The binder covers a patch of helix and neighbouring loops on a DUF3168 domain-containing protein from Halomonadaceae, a surface that mixes acidic side chains with nonpolar ones. The binder is a nanobody (VHH), numbered sequentially along its chain rather than by an antibody scheme. All structures and binding outcomes here are computed, not measured.

Target sequence, possibly one domain of the protein: MLNLLNTVKGHLDQGGLFDGWSVVFYRWYDDDTAADAPPTVLIRPDGGGTSDQYGQRPDVVIAAMGAVNDPVTPGDLMQAVKLYLLEHFSAPQIVNFEILGDVAGPMMSANGRPVYQLNVRCWTENL

Starting nanobody: EVQLVESGGGVVQPGGSLRLSCVASRISISGLLMAWYRQTPGNQRDWLATISSGGYANYADSVKGRFTVSRDNAKNTVYLQMNSLRPEDTALYYCRDLFYGYWGQGTLVTVSS

Folding the sequences together gives this model.
């Protein structure tokens, strides 16, 4: 799982999409959710992924938490992530990124920070 | 063909100011996430600033407080105001569209006495 999350991050980093963002895995930490904390991206597994003996299709959530007074930037970022994955649909050990639904948000954190998210199914190699 | 064209680079003394412009053609910047980068010879491009479609800006620590990014959607232009320039700011400066991935050709800034 950590290798998958690092692969997803590394793929998107090649597009410069996370320049200026902190990136964390698995969960928001308390410091990341503070009202004055920097803009932060979360990449986490979504427990709804599928697998069988012929292939694995783990789902990941990519989410962006913006500043309290910045209602637009996390949404713009997640749209850019969606467009990048549609154009650059494969990565090492991932034969295809499948966008599940669309960019969702804004959802408001407990400290009033806007959050947008995208659900992605990663089709992994299984030879 | 989509083009991003940077201008306003030149030679300036330390402590001086410059304003860079990035004019887009064949694409509207309205609704786009735009960014500025710079590059020195033999190095990868360094991210400097990003401006959202709504005009919210975020900056690298190395330029925060000295550089200001802005946009004028009516002129299809993104600006980088650079103040308190230092010799280490000498670089080729690029604008970029983060939605479709277009790059400008760059404008050279030289900070020397």
């Amino acid at each position: 799982m950590l290798n998958l999350l690092n692969t997803v991050k590394g793929h998107l980093d090649q597009g410069g999409l996370f320049d200026g963002w902190s990136v964390v895995f698995y969960r928001w930490y308390d410091d990341d959710t503070a009202a004055d904390a920097p803009p932060t991206v979360l990449i986490r597994p979504d427990g709804g992924g599928t697998s069988d003996q012929y292939g694995q299709r783990p789902d990941v959530v990519i989410a962006a938490m913006g500043a309290v007074n910045d209602p637009v930037t996390p949404g713009d970022l997640m749209q850019a992530v969606k467009l990048y994955l549609l154009e650059h649909f494969s990565a090492p050990q991932i034969v295809n990124f499948e966008i599940l639904g669309d960019v969702a948000g804004p959802m408001m954190s407990a400290n009033g920070r806007p959050v947008y998210q995208l659900n992605v199914r990663c089709w992994t190699e299984n030879l | 063909e989509v083009q991003l064209v940077e201008s306003g680079g030149g030679v300036v003394q330390p402590g001086g100011s410059l304003r860079l412009s990035c004019v887009a053609s064949r694409i509207s910047i309205s609704g786009l996430l735009m960014a500025w980068y710079r590059q020195t010879p033999g190095n990868q491009r360094d991210w400097l600033a990003t401006i959202s479609s709504g005009g919210y800006a975020n900056y690298a620590d190395s330029v925060k407080g000295r550089f200001t990014v802005s946009r004028d959607n009516a002129k299809n232009t993104v600006y980088l105001q650079m103040n308190s320039l230092r010799p280490e700011d000498t670089a080729l400066y690029y604008c970029r569209d983060l939605f479709y991935g277009y790059w400008g050709q760059g404008t050279l800034v030289t900070v020397s006495s």

In the starting model, the binder's Leu33 in CDR1 and Phe99 in CDR3 rest on the helix that carries the target's Asp76, while CDR2 reaches that helix and the adjoining loops. Framework residues Tyr37 and Trp47 meet the target's Asp19, and Arg96 in CDR3 hydrogen-bonds to the backbone of the target's Gly15. Each trial changes the nanobody and is compared with the baseline, the best design so far.

## Trial 1: Y56T and N58D

With Y56T and N58D in CDR2, predicted binding is reduced. The binder's Tyr56 lies against target loop residues Asn69, Asp70 and Pro71, and its Asn58 hydrogen-bonds to the backbone of the target's Gly20. Threonine offers less surface, and aspartate's side chain cannot donate a hydrogen bond. The variant has no reliable pose, and neither change can be singled out.

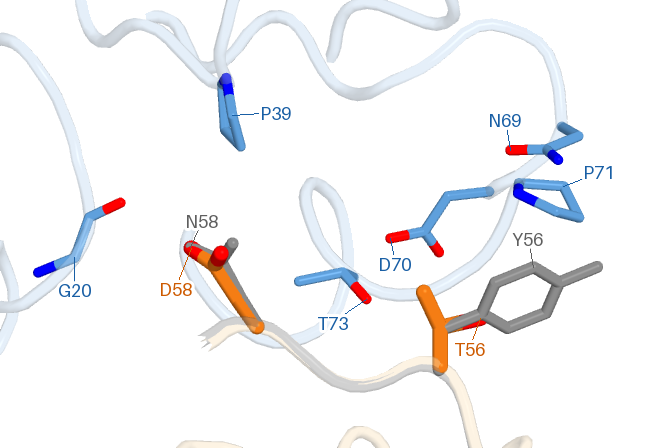
Y56T and N58D overlaid on the baseline pose near target Gly20 and Asn69 to Pro71, with old side chains gray, new ones orange and target residues blue. These views use one predicted model apiece and draw its polar contacts as dashes; the discussion ignores those that don't recur across predictions.

## Trial 2: S53M, Y56N and F99I

Combining S53M, Y56N and F99I is predicted to be harmful. The binder's Ser53 hydrogen-bonds to the target's Asp76, using a hydroxyl that methionine lacks. The other changes remove rings from the target's Asn69 loop and from the helix around its Ala80. The model cannot place this variant with confidence, and the cause stays unresolved.

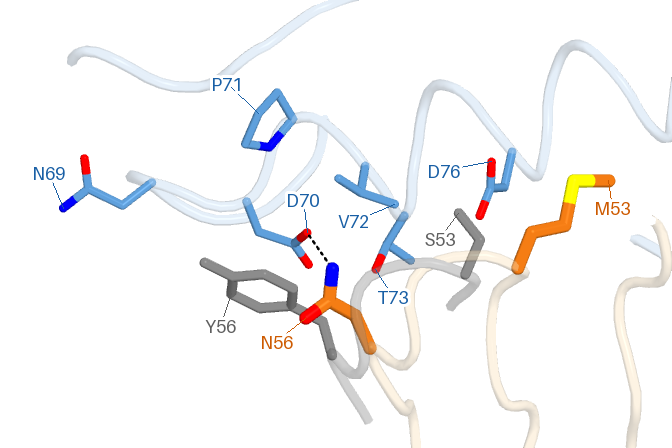
Y56N and S53M beside target residues Asn69 to Thr73 and Asp76.

## Trial 3: N58I

N58I alone is expected to hurt. Isoleucine gives up the polar amide with which the binder's Asn58 can bond to the backbone of the target's Gly20. With no dependable pose, it is unclear what the nonpolar side chain offers in return on this baseline.

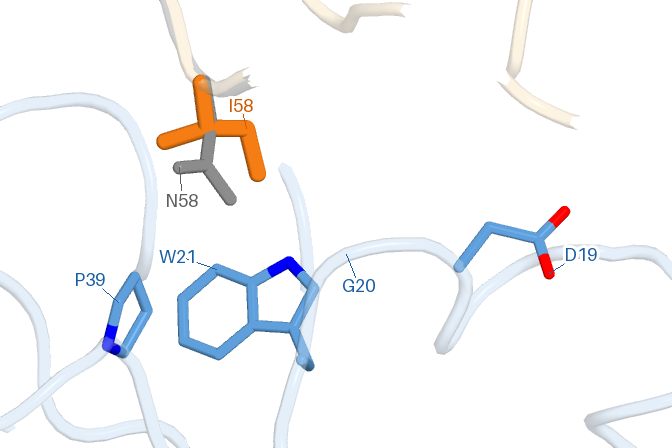
N58I overlaid on the baseline pose near target Asp19, Gly20, Trp21 and Pro39.

## Trial 4: S52Q, S53R and Y56L

Predicted affinity falls with S52Q, S53R and Y56L. The binder's Ser52 and Ser53 sit against the target's Thr73 and Asp76, respectively, while leucine replaces the ring on the Asn69 loop. Arginine could in principle pair with Asp76, but the variant's placement is uncertain. Longer side chains may crowd this spot.

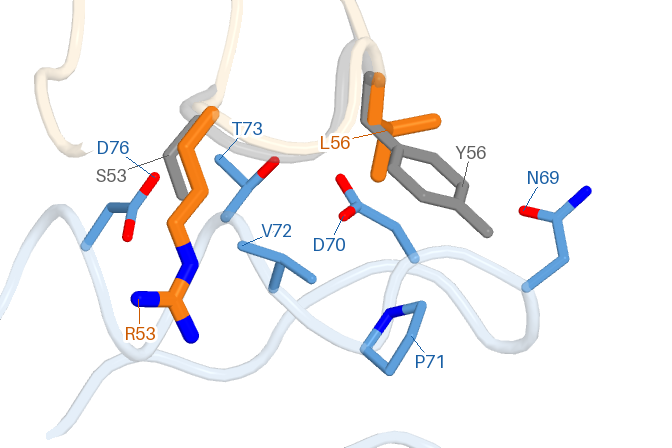
S53R and Y56L overlaid on the baseline pose near target Asn69 to Thr73 and Asp76.

## Trial 5: S52P and N58S

The pair S52P and N58S is predicted to diminish binding. Proline constrains the CDR2 backbone beside the target's Thr73, and serine may be too short to reach the backbone of the target's Gly20. Either could matter, and no trustworthy pose emerges to separate them.

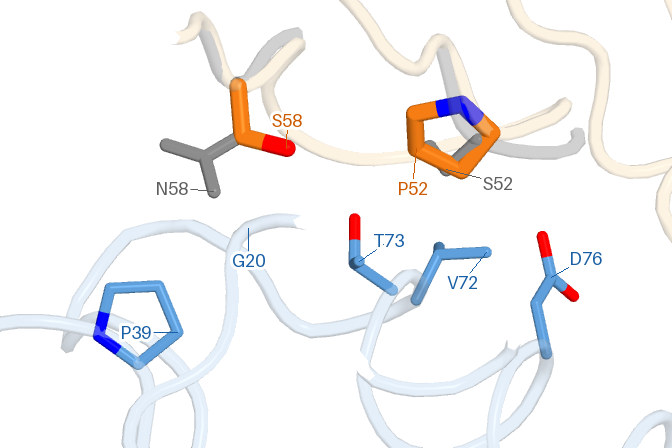
S52P and N58S overlaid on the baseline pose near target Gly20, Pro39 and Thr73.

## Trial 6: S52E

S52E is predicted to be harmful by itself. It replaces a small residue touching the target's Thr73 with a long, negative one near the target's Asp70 and Asp76. Crowding and charge repulsion are both plausible, though the model settles on no clear arrangement.

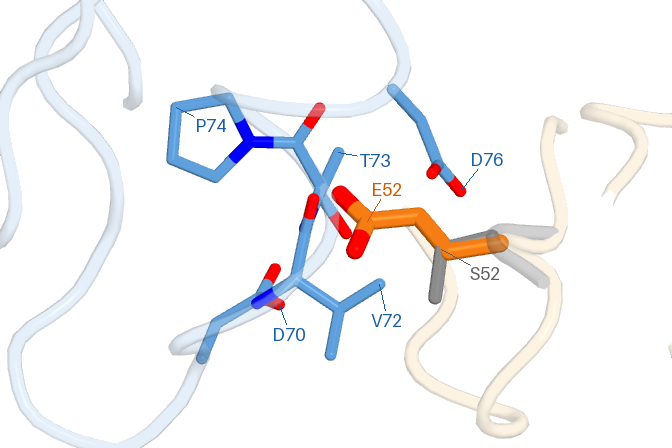
S52E overlaid on the baseline pose near target Asp70, Thr73 and Asp76.

## Trial 7: S53L

Under S53L, predicted binding is reduced. The binder's Ser53 engages the target's Asp76 through both backbone and side chain. Leucine removes the hydroxyl and puts nonpolar bulk beside a carboxylate, and the pose becomes uncertain. As this is a lone change, it suggests that a small hydrogen-bond donor suits the position.

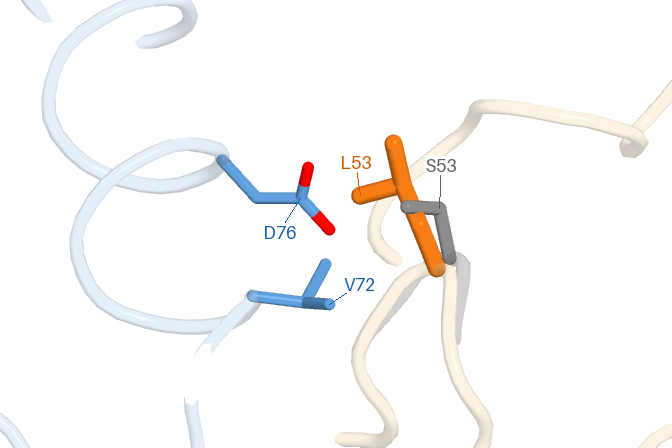
S53L overlaid on the baseline pose beside target Val72 and Asp76.

## Trial 8: L33K and N58Y

Together, L33K and N58Y are expected to hurt. The binder's Leu33 nestles against the target's Asp76 and Leu77, where lysine's charge might be awkward to bury despite the nearby acid. Tyrosine meanwhile replaces the asparagine bonded to the target's Gly20 with a large ring. No convincing pose results, and either change could be responsible.

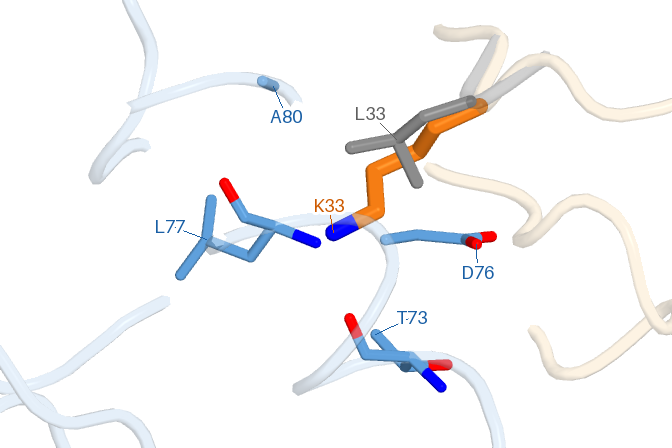
L33K overlaid on the baseline pose near target Thr73, Asp76, Leu77 and Ala80.

## Trial 9: Y56W, L98I and F99N

Y56W, L98I and F99N are predicted to boost binding greatly. The binder's Trp56 loses tyrosine's hydrogen bond to the target's Asn69 backbone, but covers the same loop and extends to Val72. In CDR3, Ile98 only grazes the target, much as leucine does. Asn99 gives up phenylalanine's packing on the target's Asp76, Gln79, Ala80 and Leu83, keeping just a light touch on the last two, while the binder's Tyr100 newly meets Leu83.

CDR3 may settle better with the smaller residue, but the contacts do not fully explain so large a gain, and no one change can take the credit. All three enter the baseline.

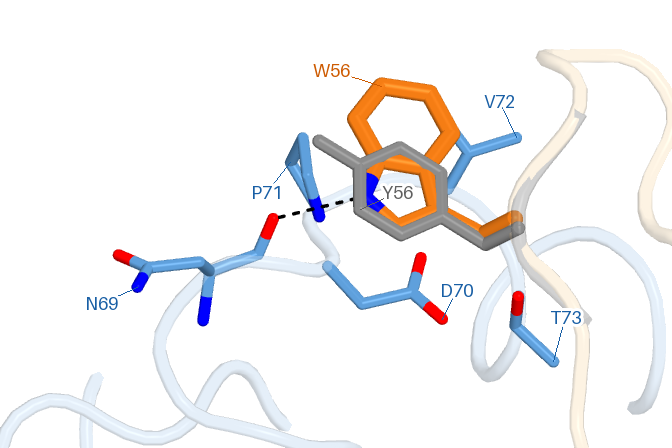
Y56W against target residues Asn69 to Thr73.

## Trial 10: W56Y and Y100R

Predicted affinity rises with W56Y and Y100R. The restored Tyr56 rests on the target's Asp70, Pro71 and Val72, so tryptophan is not needed to reach Val72. The binder's Arg100 keeps the contact with the target's Leu83 and adds a salt bridge to Glu87. Arginine's hydrocarbon stem and positive tip suit this pairing of leucine and acid, a plausible but unisolated source of the gain. Both changes are carried forward.

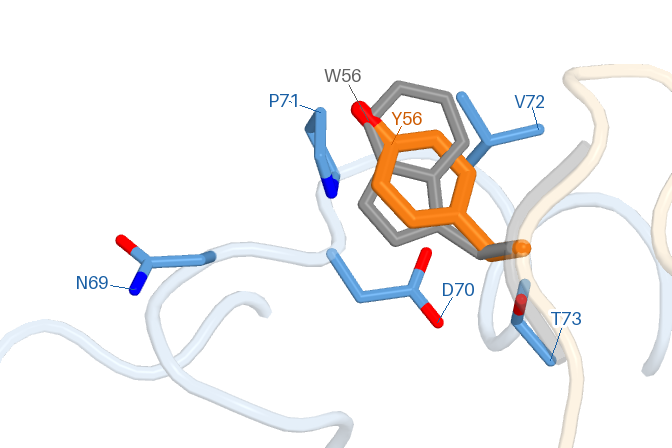
W56Y beside target residues Asn69 to Thr73.

## Trial 11: L33Y, R96T and N99W

L33Y, R96T and N99W are predicted to be very harmful. The binder's Tyr33 gains a hydrogen bond to the target's Trp21 and a contact with Thr73. Its Trp99 bonds to the target's Asp76 backbone and lies on Gln79, Ala80 and Leu83.

However, Thr96 loses arginine's bond to the target's Gly15, the binder's Tyr56 leaves Pro71 and Val72, and the salt bridge from Arg100 to Glu87 disappears. The larger rings may shift the binder, or the missing arginine may loosen it. New local contacts do not guarantee a better interface.

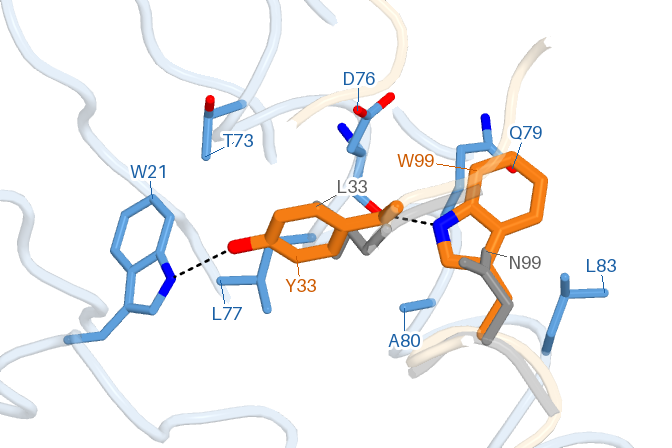
L33Y and N99W near target Trp21, Asp76, Leu77, Ala80 and Leu83.

## Trial 12: L32K, S52T and I98K

With L32K, S52T and I98K, predicted binding is sharply reduced. The binder's Leu32 has no lasting target contact and its Ile98 only brushes the target's Leu17, so the lysines might disturb the nanobody's own loops. Threonine adds a branch beside the target's Thr73. The variant cannot be placed reliably, and the old contacts do not explain the size of the loss.

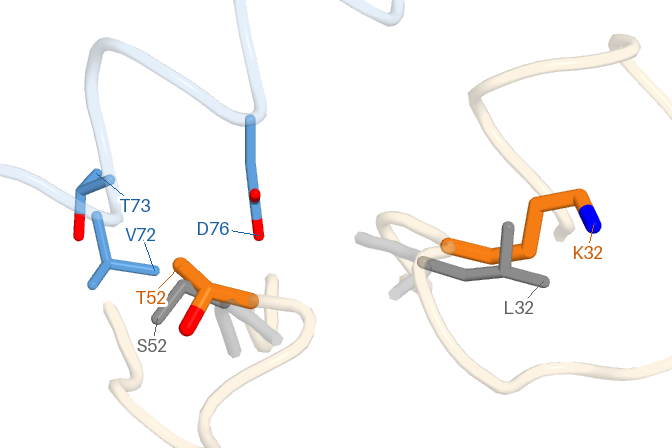
S52T and L32K with target Val72, Thr73 and Asp76.

## Trial 13: L33S

L33S alone is expected to hurt badly. Serine removes most of the nonpolar surface that the binder's Leu33 presses against the target's Asp76 and Leu77, and the pose is no longer dependable. Leucine's size and hydrophobicity probably fit here, consistent with the setbacks in the lysine and tyrosine variants, though those carry other changes.

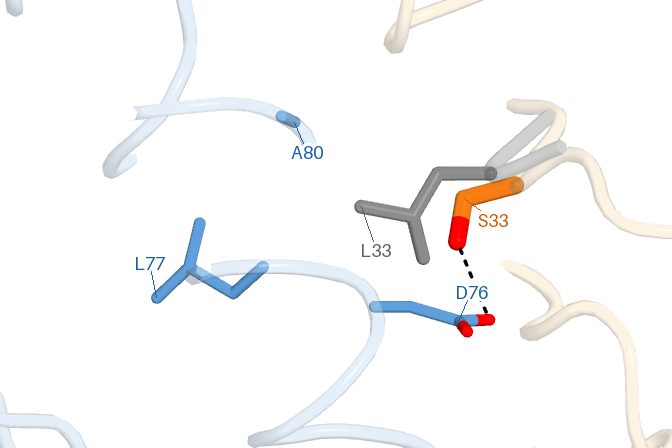
L33S overlaid on the baseline pose near target Asp76, Leu77 and Ala80.

## Trial 14: N58I

On the current baseline, N58I is predicted to be helpful. The binder's Ile58 trades the hydrogen bond to the target's Gly20 for packing against Gly20, Trp21 and Pro39, a largely nonpolar patch that suits a branched hydrocarbon. The same change is unfavorable in trial 3, and the two backgrounds differ only at CDR3 positions 98 to 100. Perhaps the revised CDR3 steadies a pose in which isoleucine can use this patch. N58I joins the baseline.

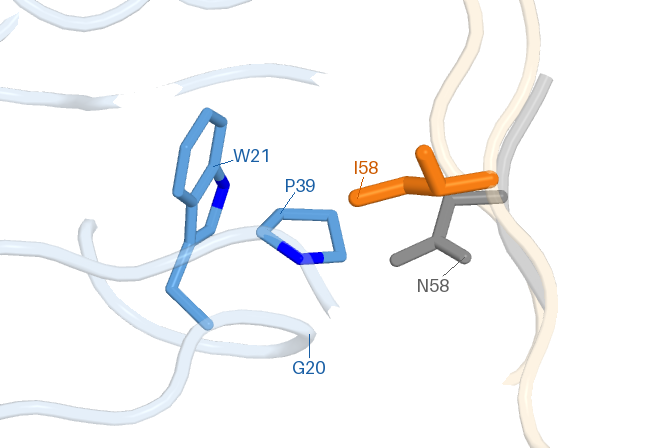
N58I against target Gly20, Trp21 and Pro39.

## Trial 15: I98T

I98T leaves predicted binding essentially unchanged. The binder's Ile98 lightly touches the target's Leu17 and Ala80, and threonine skims only Leu17. So marginal a contact apparently tolerates a smaller, more polar residue. The baseline keeps isoleucine.

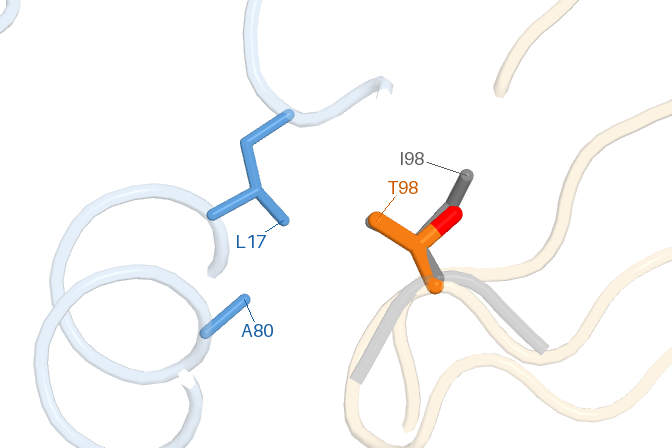
I98T near target Leu17 and Ala80.

## Trial 16: S52G, Y56S and N99H

S52G, Y56S and N99H together are predicted to be harmless, with no clear gain. Glycine loses the hydrogen bond that the binder's Ser52 now makes to the target's Thr73, and Ser56 retains only Asp70 from the loop that tyrosine covers. The binder's His99 bonds to the target's Asp76 backbone and rests on Asp76, Gln79 and Ala80. That gain may offset the CDR2 losses, or those contacts may be dispensable here. The baseline stays.

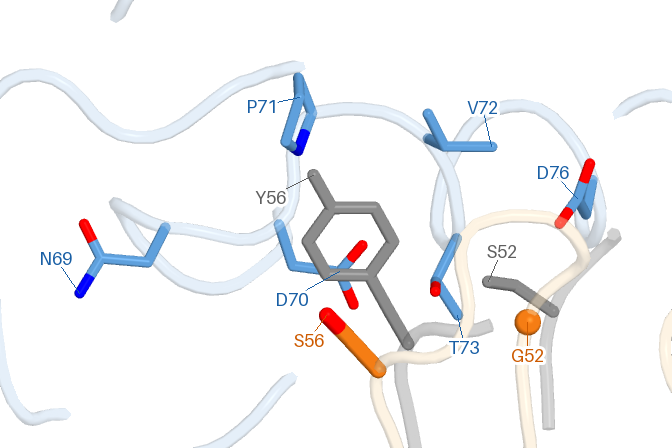
Y56S and S52G near target Asn69 to Thr73 and Asp76.

## What the predictions favor

The best design comes from trial 14 and differs from the start by N58I, L98I, F99N and Y100R. Its predicted binding is greatly improved, and its interface is modelled with confidence.

Final nanobody: EVQLVESGGGVVQPGGSLRLSCVASRISISGLLMAWYRQTPGNQRDWLATISSGGYAIYADSVKGRFTVSRDNAKNTVYLQMNSLRPEDTALYYCRDINRGYWGQGTLVTVSS

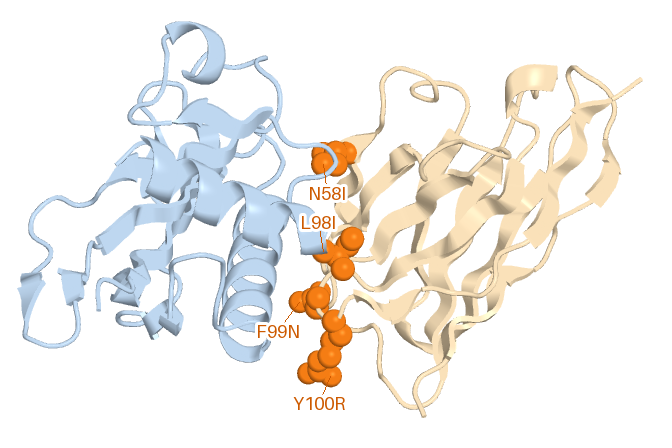
The final complex, with the target pale blue, the binder pale orange and side chains that differ from the start as orange spheres.

The predictions favor a medium-sized hydrophobic residue at binder position 33, against the target's Asp76 and Leu77, and a small hydrogen-bond donor at 53 for Asp76. Position 52, beside the target's Thr73, appears to need a small residue. An aromatic ring at 56 covers the target's Asn69 to Val72, although serine is tolerated in one combination. Isoleucine at 58 suits the target's Trp21 and Pro39, but is favored only with the revised CDR3.

That CDR3 has light contacts at 98 and 99 and places Arg100 on the target's Leu83; the salt bridge to Glu87 is not seen in the final model. The binder's Tyr37 and Trp47 stay on the target's Asp19, though neither is tested, and Arg96, never changed alone, keeps its bond to the target's Gly15.

The predictions argue most directly against serine at binder position 33, glutamate at 52 and leucine at 53. They also discourage combining bulkier rings at 33 and 99 with the loss of Arg96.